# Editing an antibody against a cupin domain

A serine on an exposed strand lends its backbone to this site, hydrogen bonding with the main chain of the starting antibody's CDR-H3 loop. It belongs to our target, a cupin type-2 domain-containing protein from the unclassified Microgenomates group. Every structure and binding outcome here comes from computation, with no laboratory measurement behind it.

The target: MKLIHSKTIPFQTVNHVGSTVQKKVLIDKGIIPSLEKFSLATFKPGESAPSHVHTSMYEVYFVDQGLITFTVSSKKIELQKGDCLIIEPNEEHAAINTTQSPTHLIYLGIANG

The starting antibody Fv: VH: QVQLVQSGAEVKKPGSSVKVSCKASGGSIRNLVISWVRQAPGQGLEWMGWIWALFDATNYAQKFQGRVIITADESSNTAYMELNSLKSEDTAVYYCAKEPIKYFGAKSDDDDWQKYIWGQGTMVTVSS VL: DIVLTQTPLSLPVSLGDQASISCRSSQSLVDSDGINMLHWYLQKPGQSPKLLIYKASKRVSGVPDRFSGSGSGTDFTLKISRVEAEDLGVYFCSQTLRVFIMTFGAGTKLELK

The predicted pose of the binder on its target:
């Protein structure tokens, strides 16, 4: 059994010291087989995840609070609280929070296995 | 470097429509947030709406809701603003502008603010 | 709705003068990261507006250092330390606190006495 207290984990920079802190990694790779990442993410108003693709990973996005717009393989998908989106390997995707309130997501990356 | 080039001046009658184009170069219109802003003669600037073609997303100022349609054509790399049911008070210079984008987890959006540009403007005159 | 009020509406100057332009917002322009989302444009006769200062105090590359922006919250100031002929035109403040929505002040005309 492993217990992780979210309140004790700081939000971390995505890729560099001085970056905006918007992500909490609760479980990193190497802890649970095939789980690449389990994290909390906050999309501030107007923030966008740029278009990208993963060839060997599933991604799961669960909306805990707020609204968010995805494009997945050029199809627009709007998510609200309680919605769950599965992005399969090789699906190009991007996201934007076009609202005036923050959106809180739970994210899982799962290796294609 | 992104550049925005707009269509030429137009003269319209009240009750008709106008469609102004904004052609992007140096980058794909799909990845740009394009806003439309107008300026009546001797007056200030008034935001009308924006489009982000990547997300098929638009938003319109309440004043123009129901009269304005903003679209993008990725094949011609061009955004359009159509204003319907024209009135004399719609006489203005219409501008398109590329808005800065803040990316999730990015260190800064300062580079995008440094590249904030406007089209040259399109004069639309509405007269009887 | 956010209202921006510029003063003065007309500012007659001699070349070499210091100029100061005020912009007051009906509500705070500080975003969730503590950034003031207030910007300054110059529109020269016959031209489209050009961004000079963004986020209250940051100069666009190529803008001379005689231009400075200051202030926070609801009160902002643009200063020109020594006015040159190329600085004449109409100055607008603008806010983008609301996602991709732009609001403009009425403008301040900087003109020769």
């Amino acid at each position: 059994m492993k217990l992780i207290h979210s309140k004790t984990i700081p939000f971390q920079t995505v890729n560099h010291v001085g970056s905006t802190v918007q992500k909490k990694v609760l479980i990193d790779k190497g802890i649970i087989p095939s789980l690449e990442k389990f994290s909390l993410a906050t999309f501030k108003p107007g923030e966008s995840a740029p278009s990208h693709v993963h060839t060997s990973m599933y991604e799961v996005y669960f909306v805990d609070q707020g609204l968010i717009t995805f494009t997945v393989s050029s199809k627009k998908i709007e998510l609200q609280k309680g919605d769950c989106l599965i992005i399969e390997p090789n699906e190009e995707h991007a996201a934007i929070n076009t609202t005036q309130s923050p959106t809180h997501l739970i994210y899982l990356g799962i290796a294609n296995g | 470097q992104v550049q925005l080039v707009q269509s030429g001046a137009e003269v319209k009658k009240p009750g008709s429509s106008v469609k102004v184009s904004c052609k992007a170069s140096g980058g794909s219109i799909r990845n740009l947030v394009i806003s439309w802003v107008r300026q009546a003669p001797g007056q200030g600037l008034e935001w009308m709406g924006w489009i982000w073609a990547l997300f098929d997303a638009t938003n319109y100022a309440q004043k123009f809701q129901g009269r304005v349609i903003i679209t993008a054509d990725e094949s011609s790399n061009t955004a359009y603003m159509e204003l319907n049911s024209l009135k004399s008070e719609d006489t203005a210079v219409y501008y398109c502008a590329k808005e800065p984008i803040k990316y999730f987890g990015a260190k800064s959006d300062d580079d995008d603010w440094q590249k904030y540009i406007w089209g040259q403007g399109t004069m639309v005159t509405v007269s009887s | 709705d956010i209202v921006l009020t510029q003063t003065p509406l007309s500012l007659p100057v001699s070349l070499g003068d210091q100029a100061s332009i005020s912009c007051r917002s009906s509500q705070s322009l500080v975003d969730s990261d503590g950034i003031n989302m207030l910007h300054w444009y110059l529109q020269k006769p016959g031209q489209s507006p050009k961004l000079l200062i963004y986020k209250a105090s940051k100069r666009v590359s190529g803008v001379p250092d005689r231009f400075s922006g200051s202030g926070s919250g609801t009160d902002f100031t643009l200063k020109i330390s020594r006015v040159e002929a190329e600085d004449l035109g109409v100055y607008f403040c603008s806010q983008t606190l609301r996602v991709f929505i732009m609001t403009f002040g009425a403008g301040t005309k900087l003109e020769l006495k």

Numbering runs sequentially along each chain. Antibody residues carry VH or VL, and all others are the target's. At the start, CDR-H3 pairs with that serine, Ser48, while CDR-H2 rests around Thr71 and Ile96, and VL reaches Lys44 and Gln100. Each mutant is built on the current lead, initially this Fv, and compared with it.

## VH F104H

Does VH F104H sacrifice binding strength? No, predicted strength is preserved. VH Phe104, in CDR-H3, lies against Gln22, Ala41, Thr42 and Phe43. Histidine gives up Gln22 and Ala41 but hydrogen bonds to Glu47 and the Thr42 backbone, keeping the main-chain bond with Ser48. Polar contacts seem to repay the lost packing, and the lead stays as it is.

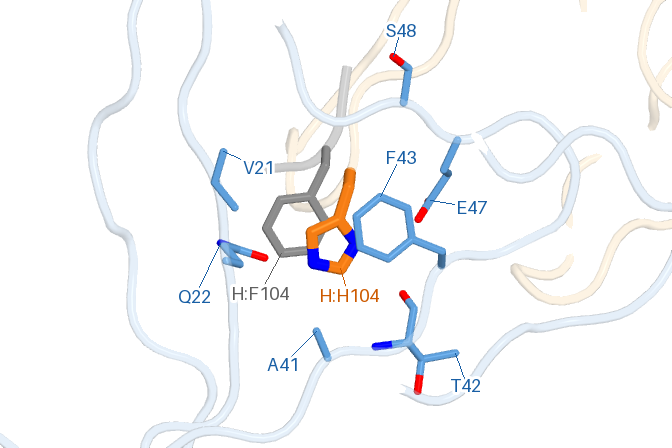
VH F104H near Gln22, Thr42, Phe43 and Glu47, with the old side chain gray, the new one orange and target residues blue. Only one of the repeated predictions is pictured each time, with dashes for its possible hydrogen bonds; the discussion ignores those that don't recur across predictions.

## VH F55Y + VL R98V

Does VH F55Y + VL R98V weaken the interaction? Yes, the predicted interaction is far weaker. In the lead, VH Phe55 of CDR-H2 covers Thr69, Thr71, Ala94, Ala95 and Ile96, and VL Arg98 of CDR-L3 leans on Gln100. The mutant cannot be placed reliably on the target. A tyrosine hydroxyl may fit poorly on that largely nonpolar patch, but either edit could be responsible.

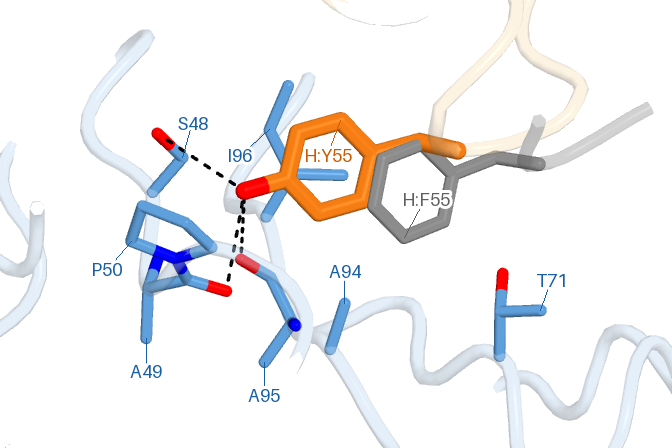
VH F55Y beside Thr71, Ala94, Ala95 and Ile96.

## VH I101N + VL R98T

Does VH I101N + VL R98T hurt binding? Yes, it hurts predicted binding. VH Ile101 only grazes Ser48, while VL Arg98 rests on Gln100. Again the modelled pose is too uncertain to read new contacts from. The isoleucine might help shape CDR-H3, though its role cannot be separated from the arginine's.

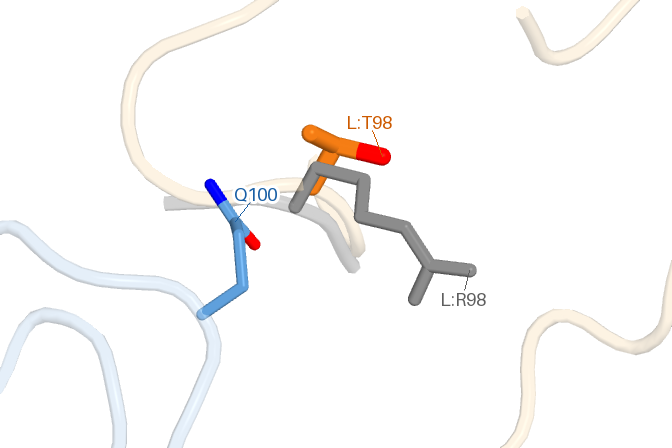
VL R98T next to Gln100.

## VH W52F

Is the VH W52F mutant a stronger binder? Yes, it is predicted to be stronger. The CDR-H2 tryptophan touches Ser48 and Ile96, whereas phenylalanine keeps only Ile96. Elsewhere, VH Gly105 gains a backbone hydrogen bond with Thr20, and VL Phe100 settles against Ile96. The smaller ring plausibly lets neighboring loops sit more snugly. This becomes the current lead.

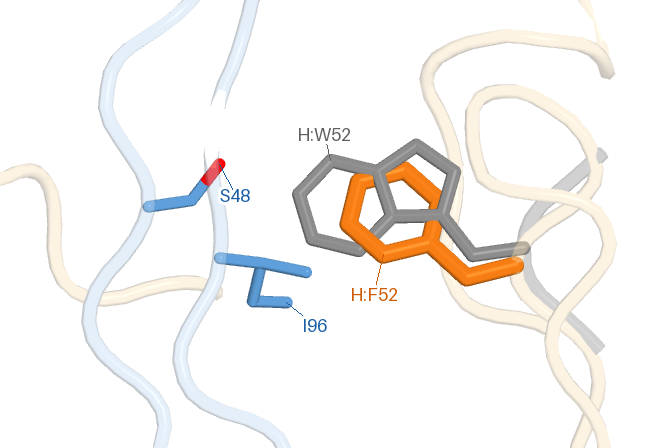
VH W52F alongside Ser48 and Ile96.

## VH A106Q + VL D33Q

Does VH A106Q + VL D33Q cost binding strength? Yes, predicted strength drops. VH Ala106 skims Gly18, Ser19 and Thr20, and its replacement merely brushes Thr20. In CDR-L1, VL Asp33 trades its salt bridge with Lys44 for a neutral hydrogen bond. Losing the charge pair could matter, as could the added bulk in CDR-H3.

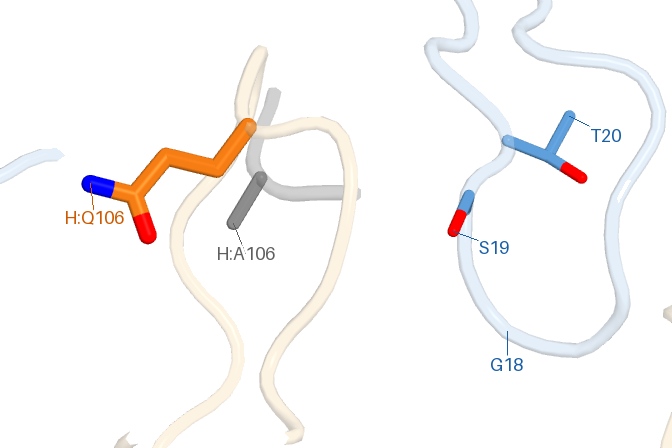
VH A106Q by Gly18, Ser19 and Thr20.

## VH L54R + VH Y103S

Does VH L54R + VH Y103S loosen the interaction? Yes, the modelled interaction weakens. VH Leu54 sits on Thr71, but arginine makes only glancing contact there and with Ser51, Glu92 and Ala94. Serine loses the packing of VH Tyr103 against Ser48 and Pro50. VH Phe104 picks up Ala49, while the bond from VH Gly105 to Thr20 disappears. Both edits remove close packing, so either may contribute.

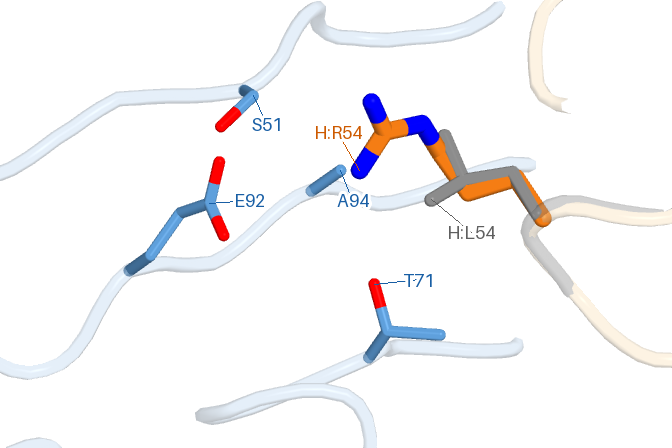
VH L54R among Ser51, Thr71, Glu92 and Ala94.

## VH A57L

Does VH A57L hurt binding? No, it is predicted to help. VH Ala57, in CDR-H2, has no lasting contact with the target. Leucine reaches Thr69, probably extending the nonpolar surface that VH Phe55 already lays over this strand. The edit joins VH W52F in the current lead.

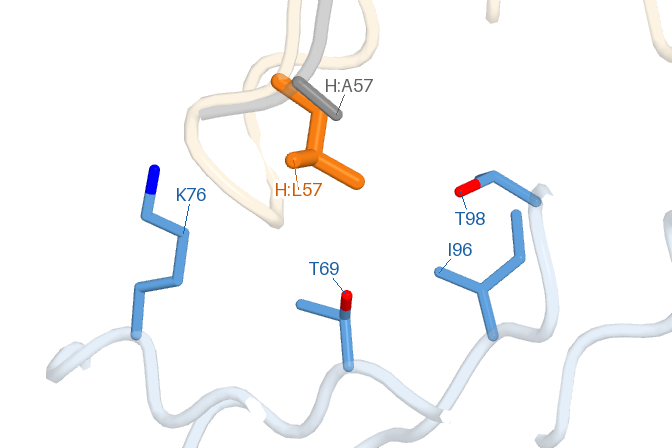
VH A57L near Thr69, Lys76, Ile96 and Thr98.

## VH Y103T

Does VH Y103T make a stronger binder? No, it is expected to bind about as well. Threonine lets go of Ser48 but still meets Pro50, perhaps through its methyl group. An aromatic ring appears dispensable here, though the lead keeps its tyrosine.

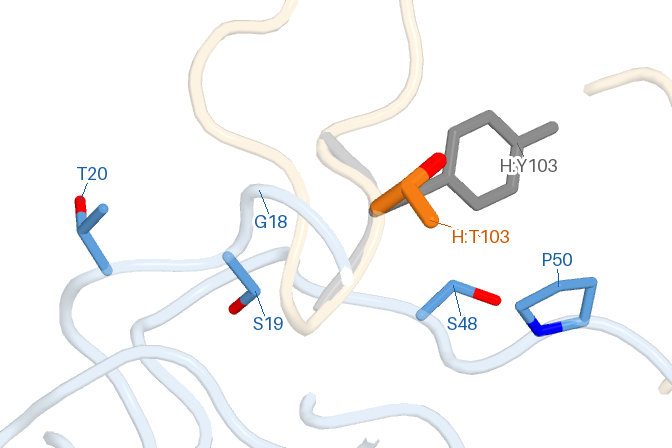
VH Y103T with Ser48, Pro50 and Thr20.

## VH D56T + VL F100M

Does VH D56T + VL F100M give up binding strength? No, computed strength holds about level. The backbone hydrogen bond from VH Asp56 to Lys76 fades to a light touch, and methionine at VL 100 lies on Thr98 instead of Ile96. VH Phe55 slips off Thr69 and Phe70, and VH Leu57 also leaves Thr69. A new salt bridge between VH Arg30 and Glu92 may offset these losses. Neither edit is kept.

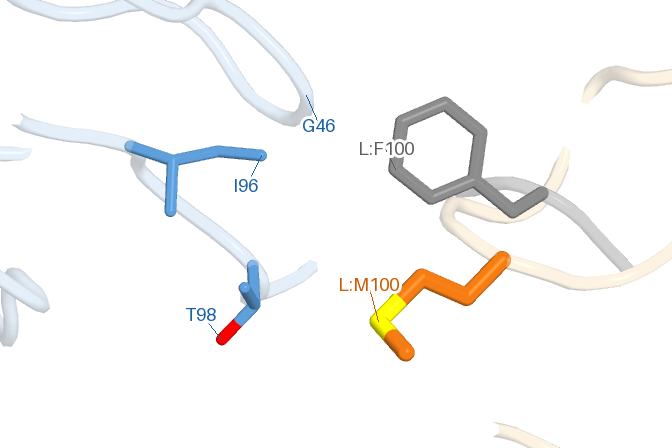
VL F100M near Gly46, Ile96 and Thr98.

## VH F104M + VL R98G

Does VH F104M + VL R98G weaken the interaction? No, the predicted interaction is essentially unaffected. In the current lead, VH Phe104 spans Val14, Gln22, Ala41, Thr42, Phe43 and Ala49. Methionine settles on Val21, Phe43 and Glu47, retaining the backbone bond with Ser48. Glycine at VL 98 scarcely reaches Gln100, and VL Val99 loses its packing and hydrogen bond there. The Gln100 contacts thus look expendable in this setting, and the lead is unchanged.

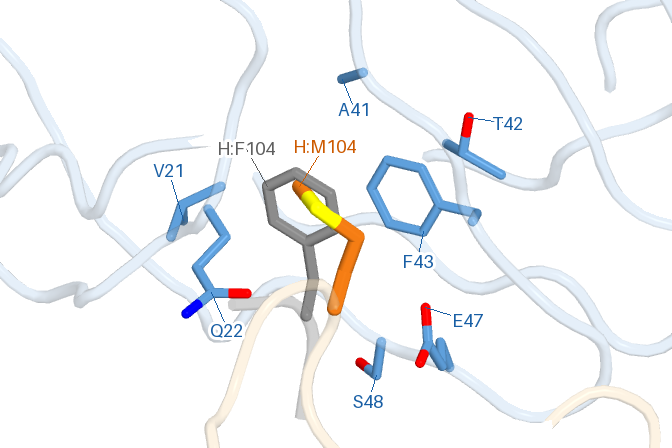
VH F104M amid Val21, Gln22, Phe43, Glu47 and Ser48.

## VH A106Q

Does VH A106Q alone harm binding? Yes, predicted binding suffers. Alanine brushes Ser19 and Thr20, and glutamine just Thr20, a difference too small to explain the result. The loop may simply prefer a small residue here. This edit could account for the earlier loss with VL D33Q, leaving the value of the Lys44 salt bridge unsettled.

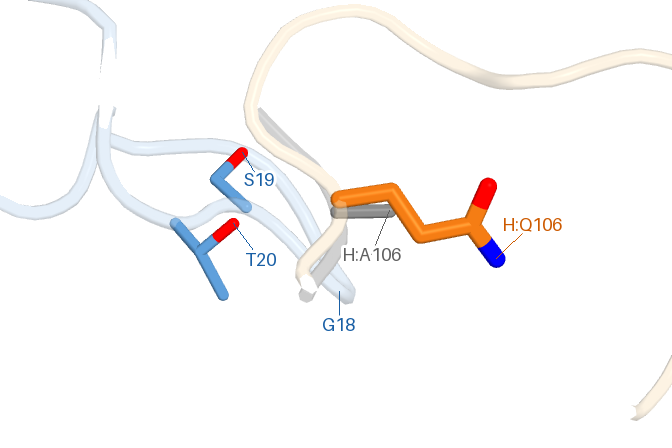
VH A106Q facing Gly18, Ser19 and Thr20.

## VH K107P + VL R98Q

Is VH K107P + VL R98Q a stronger binder? Yes, it is modelled as stronger. The contacts do not show why: VH Lys107 grazes Ser19 while proline makes no steady contact, and glutamine at VL 98 touches Gln100 more lightly than arginine does. Proline might stiffen CDR-H3, or shedding positive charge might help, but neither edit is tested alone. Both enter the current lead.

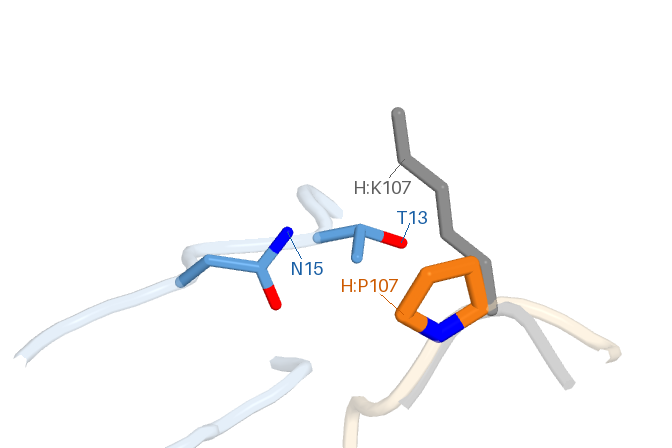
VH K107P with Thr13 and Asn15.

## VH L54G + VH F104P

Does VH L54G + VH F104P sacrifice binding strength? Yes, predicted strength falls sharply. Glycine all but abandons the Thr71 contact made by VH Leu54. Proline at VH 104 lies against Phe43, Glu47 and Ser48, no longer covers Ala41 or Thr42, and forms its backbone bond with Gln22 instead of Ser48. Proline has no backbone NH to donate, which may disrupt the strand pairing, although the missing leucine could share the blame.

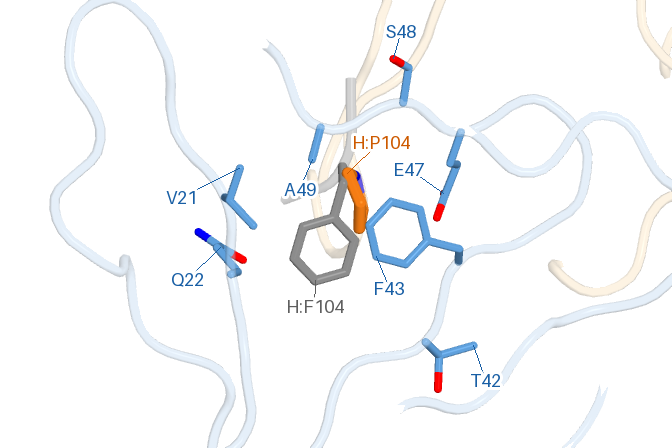
VH F104P among Gln22, Thr42, Phe43, Glu47 and Ser48.

## VH L57I

Does VH L57I weaken the interaction? No, the computed interaction is much the same. Isoleucine rests on Thr69 as leucine does, suggesting that nonpolar bulk matters more than where the side chain branches. Leucine stays.

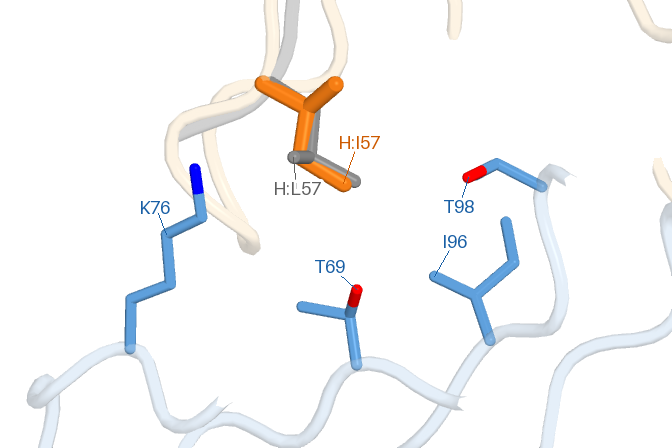
VH L57I beside Thr69, Lys76, Ile96 and Thr98.

## VH L57N

Does VH L57N hurt binding? Yes, it is expected to hurt. Asparagine is close to leucine in size, but leaves Thr69 and hydrogen bonds to Lys76. An exposed hydrogen bond competes with water and probably repays less than the packing it replaces, so the edit is dropped.

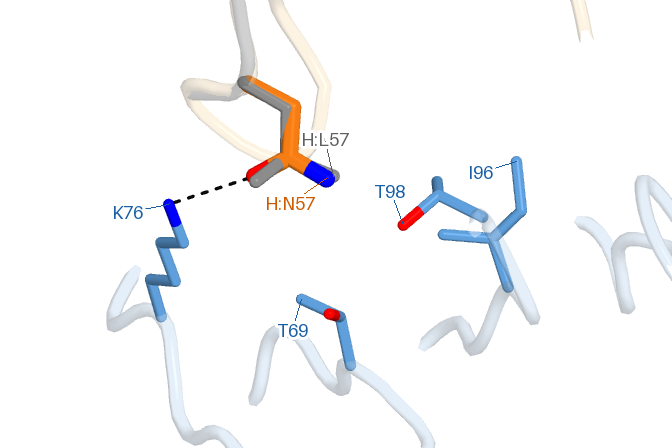
VH L57N with Thr69, Lys76, Ile96 and Thr98.

## The final design

The best design carries VH W52F + VH A57L + VH K107P + VL R98Q. It is predicted to bind far better than the starting Fv, with a confidently modelled interface.

Its sequence: VH: QVQLVQSGAEVKKPGSSVKVSCKASGGSIRNLVISWVRQAPGQGLEWMGWIFALFDLTNYAQKFQGRVIITADESSNTAYMELNSLKSEDTAVYYCAKEPIKYFGAPSDDDDWQKYIWGQGTMVTVSS VL: DIVLTQTPLSLPVSLGDQASISCRSSQSLVDSDGINMLHWYLQKPGQSPKLLIYKASKRVSGVPDRFSGSGSGTDFTLKISRVEAEDLGVYFCSQTLQVFIMTFGAGTKLELK

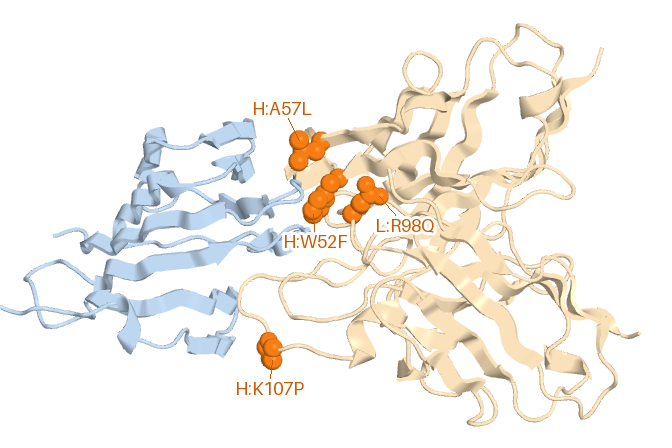
The final complex, with the target pale blue, the binder pale orange and side chains that differ from the start as orange spheres.

## What this target wants

The predictions favor nonpolar side chains over Thr69, Thr71 and Ala94 to Ile96. VH Phe55 is central, flanked by VH Leu54, phenylalanine in preference to tryptophan at VH 52, and leucine or isoleucine at VH 57.

Along Ser48, they favor keeping the backbone pairing made by VH 102 and VH 104. The side chains have some freedom: phenylalanine, histidine or, in a paired edit, methionine serves at VH 104, and tyrosine or threonine at VH 103. On the VL side, Asp33 pairs with Lys44, Val99 covers Pro45, Gly46, Thr98 and Gln100, and Phe100 meets Ile96. VH Pro107 and VL Gln98 are favored together.

The clearest things to avoid are glutamine at VH 106 and asparagine at VH 57. Tyrosine at VH 55, proline at VH 104 and glycine or arginine at VH 54 also deserve caution, though their predicted losses all come from paired edits.